# Tuning a nanobody against a DUF6916 protein

The target is a DUF6916 family protein from Gammaproteobacteria. The nanobody's site on it consists mainly of two loops and a neighboring strand rich in glycine and proline.

Target sequence: MAELPTHAAFESQLNNTFEVQYDPEKPPEILTLKHISEISSIGGGFAGYGMTFVAPLAEGYLMQKQWPMKNDTLGEFSLFLVPGGPKEDSFEYNATLTFKQS

Starting nanobody: QVQLVESGGGSVQAGGSLRLSCAASGSPLSNYDLGWFRQAPGKEREGVAALTTRFDYTYYANSVKGRFTVSLDNAKNTVYLQMNSLKPEDTALYYCAAGQGVPRMLKYSDSFDYWGQGTQVTVSA

The two are predicted to dock like this:
């Protein structure tokens, strides 16, 4: 399994697209990274950050799940995406990454 | 598990209205995303309307937008399809469906796990 991109790697792709292949027989969903937070300490020797992805508002959404994703620069990886709902003309997804410091 | 039973179909003249009901048992409809589909003789099943119950948001096929409205009554565990300004091309067997969130759920009906038996709507010129 490929390692997750770093915070800096994701930050480099702000406003760029990520593919989610939710069904191998169907076209992928296209998400755009719109926000990435600073890394912050969350206690117990752990740190984390959050990301917000958006998709065009459509006739459905990706259920809450660990999804395989692809970005032209960062390659392939998986993220747990939580659907945040419709907002104006887009649908938001949130991902939170937690990791051990040191 | 949820069981779905449609009702409210019938014959109506063009310009008329009908309200379809889909009563559910076995599980609350609020646990699912909900869809209405239709199939005319000799045609593929097509999505008509959908409701994402988690986000209380509705989607409609372009052919019915502005004329059809989907709604959910949680107390009755029933989803409705209000059909106004009916046209002959709306003639079809109408199904309600329940499933979990997927992209393009009006385009890809295989996303839904539970289906009703269907109720016939016939619109005469």
């Amino acid at each position: 399994m490929a390692e997750l991109p770093t915070h800096a790697a994701f930050e480099s792709q702000l406003n760029n697209t990520f593919e989610v292949q939710y069904d191998p027989e169907k076209p992928p969903e296209i998400l755009t990274l719109k926000h990435i937070s600073e890394i912050s300490s969350i206690g117990g020797g752990f740190a984390g950050y959050g990301m917000t992805f958006v998709a065009p508002l459509a006739e459905g959404y990706l259920m809450q799940k660990q999804w395989p994703m692809k970005n032209d620069t960062l390659g392939e990886f998986s993220l747990f995406l939580v659907p945040g709902g419709p907002k104006e003309d887009s649908f938001e997804y949130n991902a939170t990454l937690t990791f051990k410091q040191s | 598990q949820v069981q779905l039973v449609e009702s409210g179909g019938g014959s109506v003249q063009a310009g008329g209205s009908l309200r379809l009901s889909c009563a559910a048992s076995g599980s609350p409809l609020s646990n699912y995303d909900l869809g209405w589909f239709r199939q005319a003789p000799g045609k593929e099943r097509e999505g008509v309307a959908a409701l994402t119950t988690r986000f209380d948001y509705t989607y409609y096929a372009n052919s019915v937008k502005g004329r059809f409205t989907v709604s959910l009554d949680n107390a009755k565990n029933t989803v409705y399809l209000q059909m106004n300004s009916l046209k002959p091309e709306d003639t079809a067997l109408y199904y309600c469906a329940a499933g979990q969130g997927v992209p393009r759920m009006l385009k890809y009906s295989d996303s839904f796990d539970y289906w009703g038996q269907g109720t016939q709507v016939t619109v005469s010129a």

Residues are numbered sequentially along each chain, without an antibody numbering scheme. All structures here, and every judgment of whether a mutation helps or hurts binding, are computed rather than measured.

One target loop spans Y22 to P27, the other L57 to Q64, and the strand includes P83 to P86. At the start, the nanobody's CDR2 covers the strand and part of the second loop, CDR1 reaches target Y61, and CDR3 bridges both loops. Each variant builds on the current lead, the best design so far.

## Around target Y61 and K26

The T52L+V102Y variant's predicted affinity rises above that of the starting design. In CDR2, leucine rests against target Y61 as threonine did. In CDR3, Y102 keeps valine's backbone hydrogen bond to target Y61, while also packing against target Y22 and hydrogen bonding to target D23 and K26. A ring with a polar tip plausibly suits this aromatic and charged patch, though the two mutations' effects can't be separated. Both carry forward in the new lead.

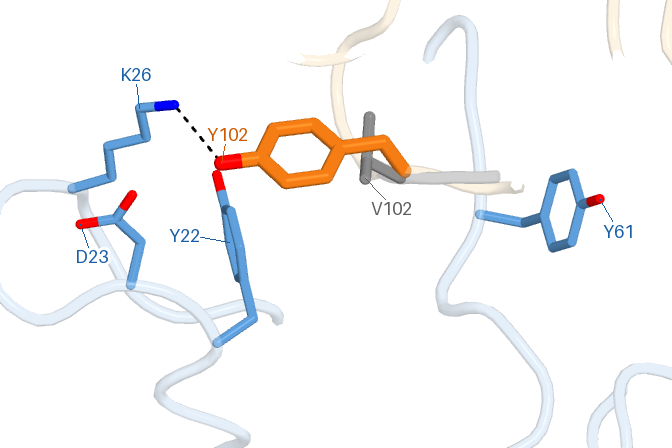
V102Y beside target Y22, D23, K26 and Y61, with the old side chain in gray, the new one in orange and target residues in blue. Only one of the repeated predictions is pictured each time, with dashes for its possible hydrogen bonds; the text follows the consensus of the predictions, so the two can differ.

Here Y108F is examined, and predicted binding is greatly diminished. Without its hydroxyl, this CDR3 ring leaves target K26 for target E59, and binder Y102 loses its contacts with target Y22, D23 and K26. The hydroxyl may help keep both tyrosines in place.

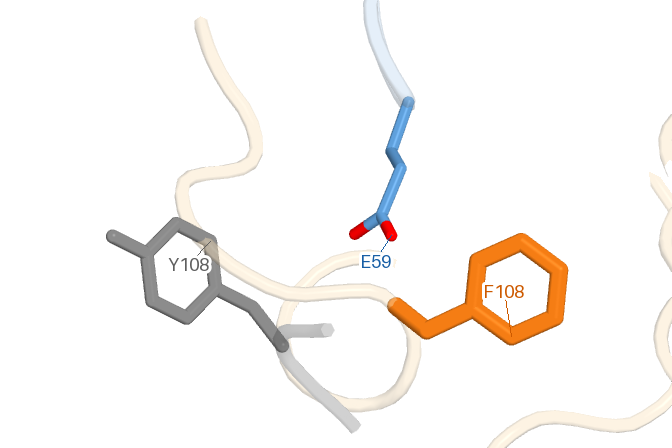
Y108F near target E59, with the old binder laid onto the new pose.

As a result of L106D in CDR3, much of the predicted affinity is lost. Leucine lies against target E59, whereas the variant has no reliable placement on the target. Putting a negative charge beside a glutamate is one likely problem, and losing leucine's fit is another.

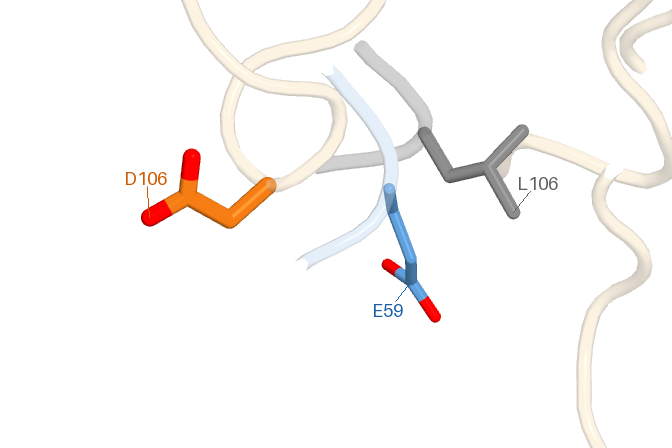
L106D near target E59, overlaid on the earlier design's pose.

The R54A+Y108S variant's predicted affinity sinks below the current lead's. In CDR2, R54 only grazes target Q64, V82 and P83, and alanine makes no lasting contact. Serine, much shorter than tyrosine, hardly reaches target K26. Binder Y102 loses its hydrogen bonds to the target, and new ones from binder G101 and R104 apparently don't compensate.

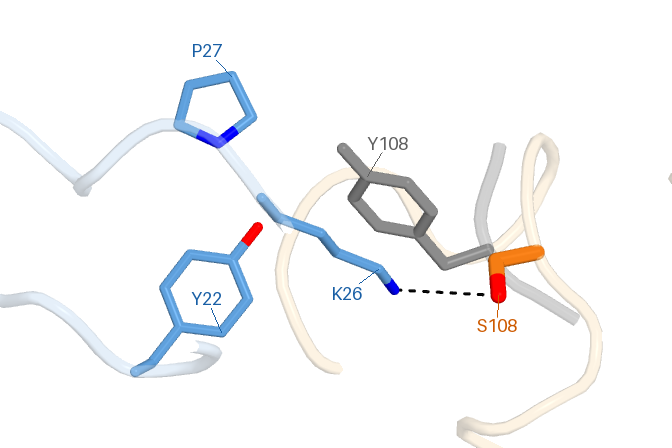
Y108S with target Y22, K26 and P27.

## Along the target's L57 to Q64 loop

With Y59I in CDR2, predicted binding is essentially unaffected. Tyrosine touches target L57, E59 and G60, while isoleucine keeps only E59, and binder L106 slips off that glutamate. The ring's wider reach seems dispensable, but the lead keeps Y59.

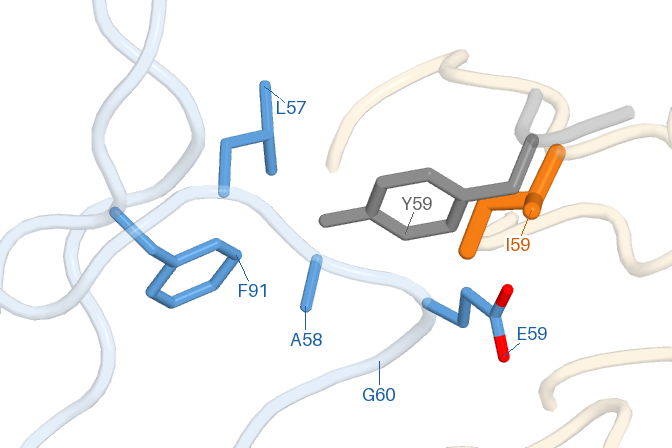
Y59I among target L57, A58, E59, G60 and F91.

R54N+L106D costs a great deal of predicted affinity. The pair replaces an arginine at the fringe of the interface and the leucine beside target E59, and no dependable binding pose emerges. Since L106D does similar damage alone, this says little about R54N.

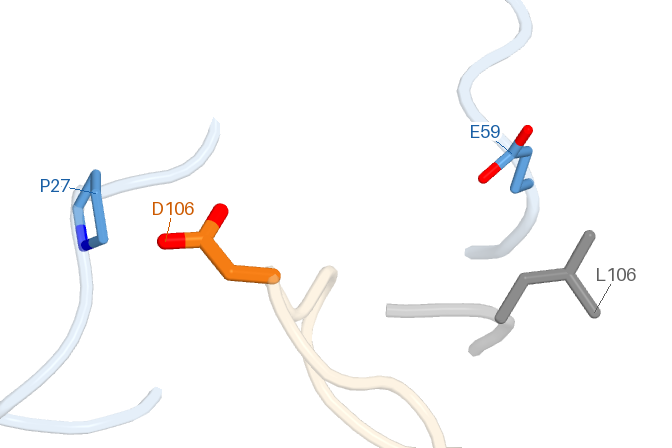
L106D with target P27 and E59, overlaid on the earlier design's pose.

The G101P variant's predicted affinity climbs above the current lead's. In CDR3, glycine only brushes target Y61 and M63, whereas proline packs against both. Its ring offers nonpolar surface to these hydrophobic side chains and may also stiffen the loop. Binder L52 now reaches target G60 and binder Y102 leans on target K26, although binder D33 gives up its hydrogen bond and packing with target Y61. G101P joins the lead.

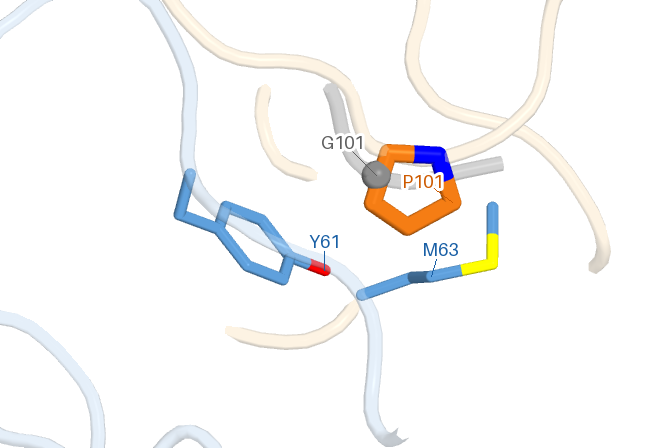
G101P beside target Y61 and M63.

## CDR3 across the two loops

Here P101G+Y102F is examined, and modelled binding is sharply diminished. Glycine trades proline's packing for a backbone hydrogen bond to target Y61, a bond that binder position 102 loses. F102 touches target Y22 and M63 but has no hydroxyl to offer target D23 and K26. Both mutations may contribute to the drop.

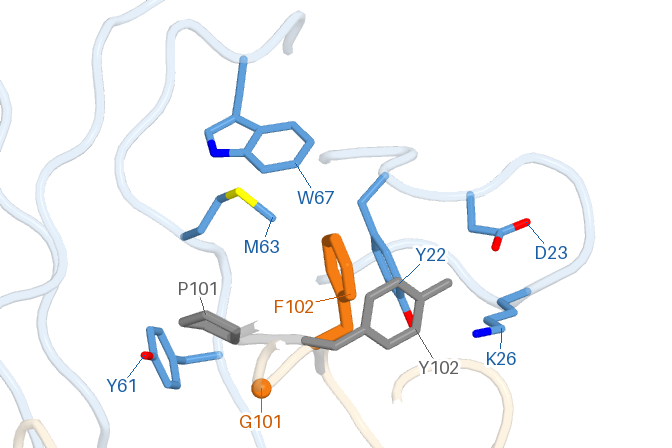
P101G+Y102F with target Y22, D23, K26, Y61 and M63.

As a result of Y108K, predicted affinity falls steeply. The tyrosine lies along target K26, and with lysine there the nanobody can't be placed reliably. Repulsion between the lysines is plausible, but neutral phenylalanine also fares badly, so losing the tyrosine may be enough.

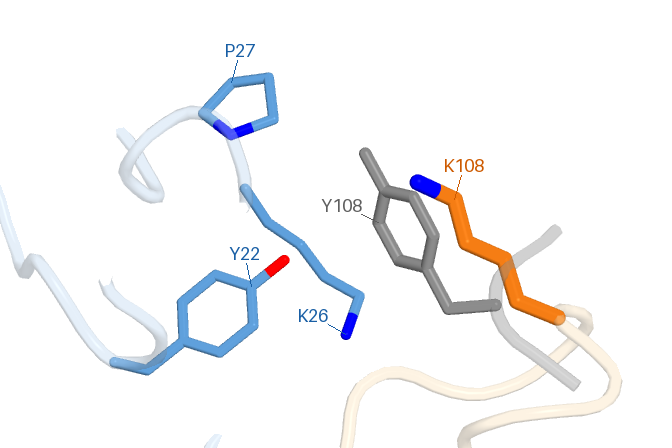
Y108K near target Y22, K26 and P27, overlaid on the earlier design's pose.

The D33L+M105Y variant's predicted affinity sinks far below the current lead's. In CDR1, position 33 goes from skimming target Y61 to skimming target E59 and G60. In CDR3, Y105 keeps methionine's backbone hydrogen bond to target E59. Binder L52 loses target G60, but other contacts appear, so the contacts don't explain so large a drop.

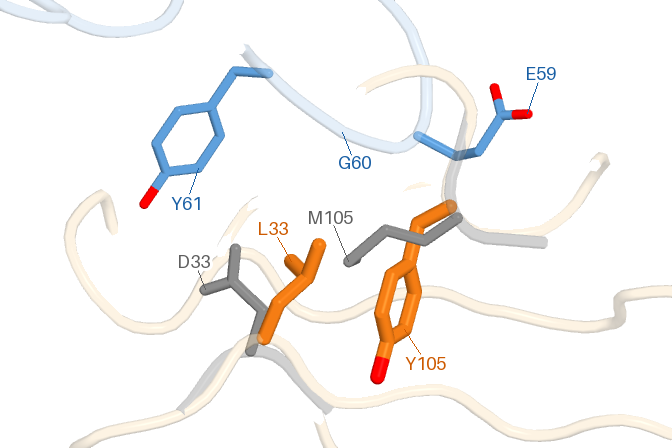
D33L+M105Y with target E59, G60 and Y61.

With P103Y, predicted binding is much weaker. Proline nestles among target Y22, E29, Y61 and L62, while tyrosine touches target M63 instead. The nanobody shifts, and binder P101 loses its packing. The space between the target loops probably suits a compact ring and can't hold a large one.

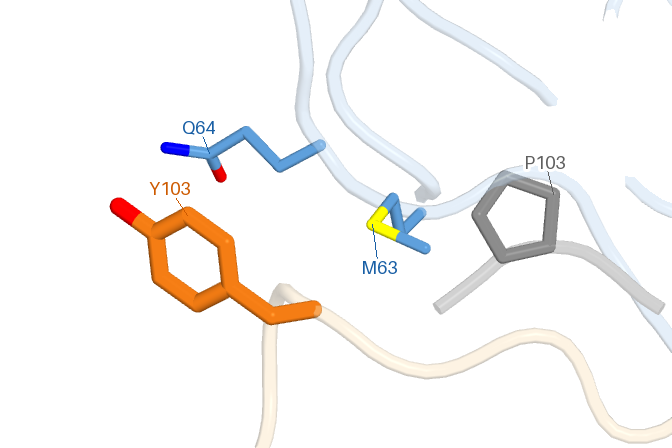
P103Y near target M63 and Q64, with the old binder laid onto the new pose.

## The strand from target P83 to P86

As a result of F55W in CDR2, predicted affinity is neither clearly gained nor lost. Both rings cover target Y61, P83 through P86, and F91, where the glycines probably leave a flat surface for an aromatic side chain. Tryptophan adds a hydrogen bond to target Y61, and binder R104 pairs with target E29, without evident benefit. The lead keeps F55.

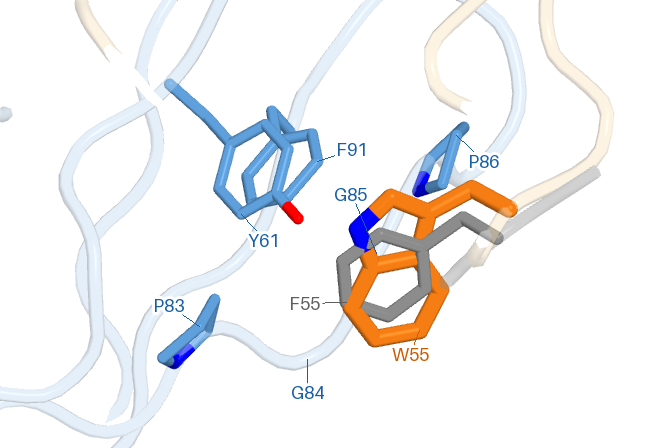
F55W with target Y61, P83 to P86, and F91.

## Around target E29 and E59

The P103H+Y108I variant's predicted affinity drops far below the current lead's. It removes both the proline between the target loops and the tyrosine on target K26, leaving no trustworthy pose to inspect. Each position is sensitive when mutated alone, so either could be responsible.

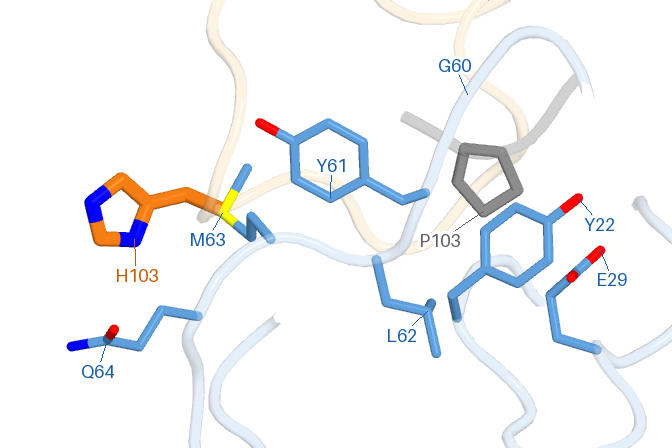
P103H among target Y22, E29, Y61 and L62, overlaid on the earlier design's pose.

Here R104K in CDR3 is examined, and predicted binding is about the same. Arginine rests on target A58 and E59, while lysine keeps the E59 contact and forms a salt bridge with target E29. Either long, positive side chain seems to suit this acidic patch, and the lead retains R104.

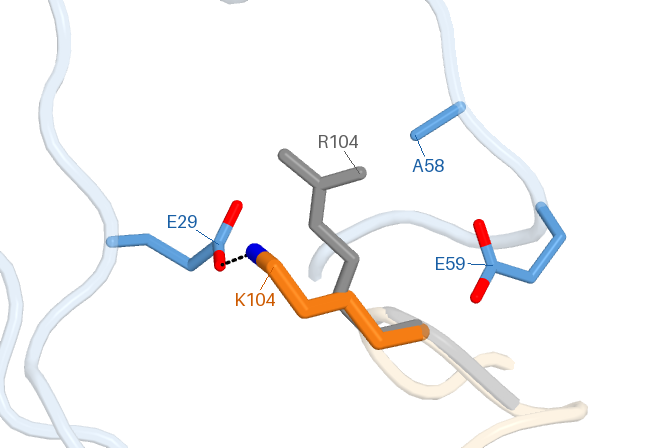
R104K with target E29, A58 and E59.

A50W+D110K brings a large loss of predicted affinity. In CDR2, alanine just reaches target E59, and the much bulkier tryptophan finds no stable contact. In CDR3, reversing the charge of D110 removes its salt bridge with target K26. The pose shifts, which could reflect crowding, charge repulsion or both.

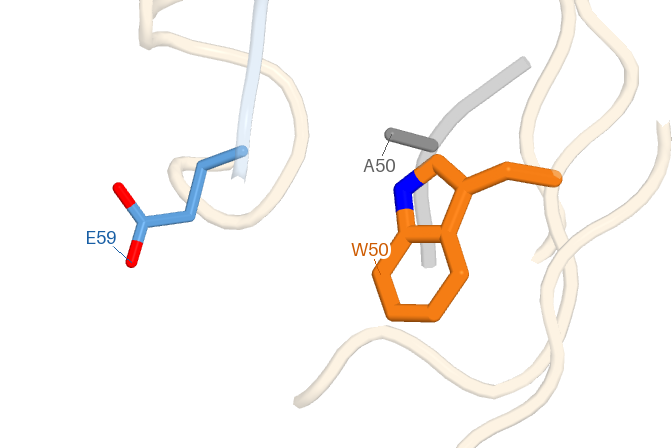
A50W near target E59.

## From target E59 to M63

The D33A+P101T variant's predicted affinity falls far below the current lead's. Alanine gives up a faint contact with target Y61. Threonine still packs on that tyrosine and makes a backbone hydrogen bond to target M63, but binder Y102 leaves target D23 and K26 for target M63. Proline may help aim its neighbor, although Y102 also reaches those polar partners when it follows glycine.

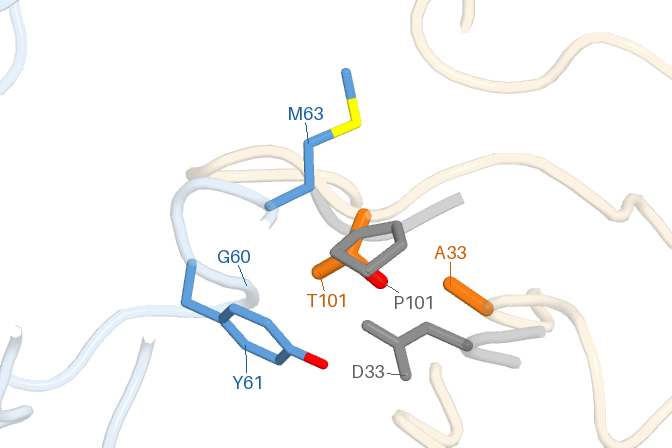
D33A+P101T with target G60, Y61 and M63.

With L52M+P101V, predicted binding is diminished. Both positions keep their partners, with methionine adding target E59 and valine adding target G60. However, binder Y102 loses its backbone hydrogen bond to target Y61, suggesting that extra side chain contact doesn't make up for a disturbed backbone.

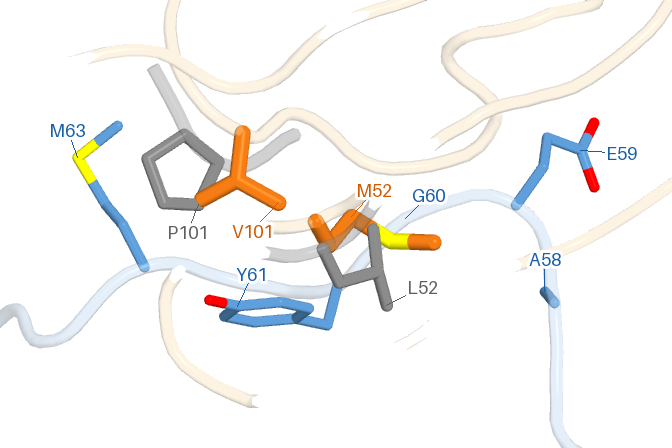
L52M+P101V with target A58 to Y61 and M63.

As a result of L106Y, much of the predicted affinity is lost. An aromatic ring replaces the leucine against target E59, and the complex has no convincing pose. Tyrosine is neutral yet fares badly like aspartate, so leucine's size and shape probably matter beyond any charge effect.

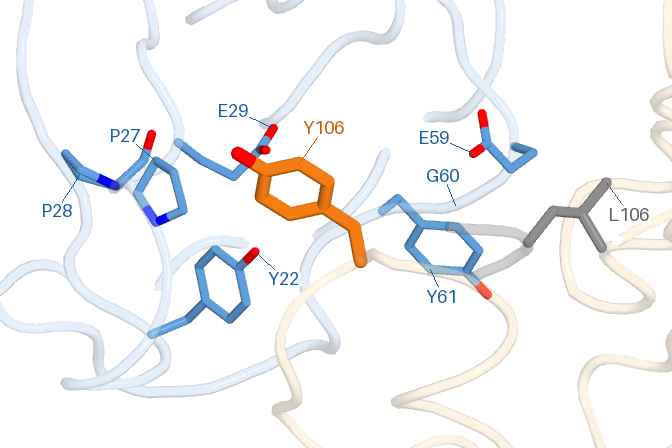
L106Y near target P27, E29 and E59, overlaid on the earlier design's pose.

The P101W+L106E variant's predicted affinity sinks far below the current lead's. It puts a very large ring where proline meets target Y61 and M63, and an acid beside target E59. Crowding and repulsion are both plausible, but the pose is too uncertain to tell.

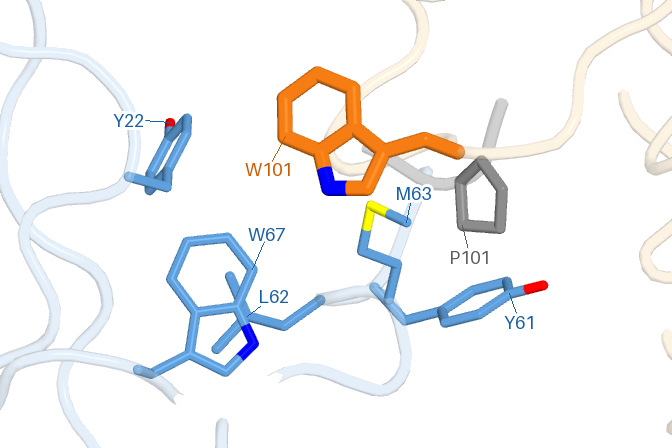
P101W with target Y22, Y61, L62, M63 and W67.

## What this target wants

The best design overall is T52L+G101P+V102Y. It is predicted to bind far better than the starting nanobody, and its interface is modelled with confidence.

Final nanobody: QVQLVESGGGSVQAGGSLRLSCAASGSPLSNYDLGWFRQAPGKEREGVAALLTRFDYTYYANSVKGRFTVSLDNAKNTVYLQMNSLKPEDTALYYCAAGQPYPRMLKYSDSFDYWGQGTQVTVSA

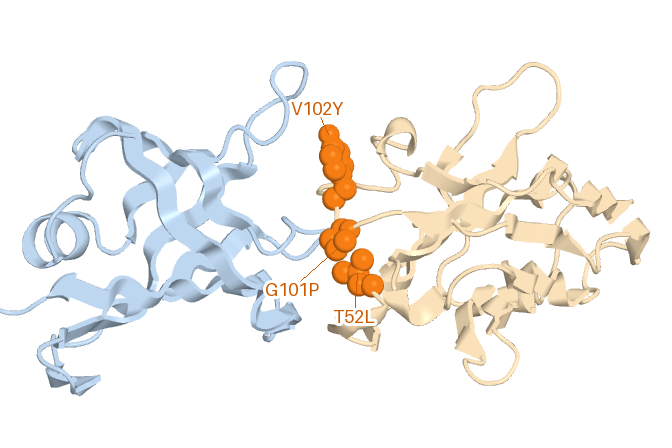
The final complex, with the target in pale blue, the binder in pale orange and side chains that differ from the start as orange spheres.

The predictions favor a CDR3 that closely fits both target loops. Its core is binder P101 against target Y61 and M63, binder Y102 reaching target Y22, D23 and K26, and compact binder P103 between the loops. Backbone hydrogen bonds from binder Y102 and M105 hold target Y61 and E59. Further along, the predictions favor leucine at 106 beside target E59 and tyrosine at 108 on target K26. Binder D110 pairs with that lysine, though its contribution isn't isolated.

In CDR2, the favored design has leucine at 52 and an aromatic ring at 55, where phenylalanine and tryptophan do about equally well. There is also latitude for isoleucine at binder position 59 and, in CDR3, lysine at 104.

The predictions argue against a large ring at binder position 103, an acid or tyrosine at 106, and replacing Y108, even with phenylalanine. Swaps of binder P101, all made alongside other mutations, also fare poorly, as do variants that pull binder Y102 away from its hydrogen bonding partners.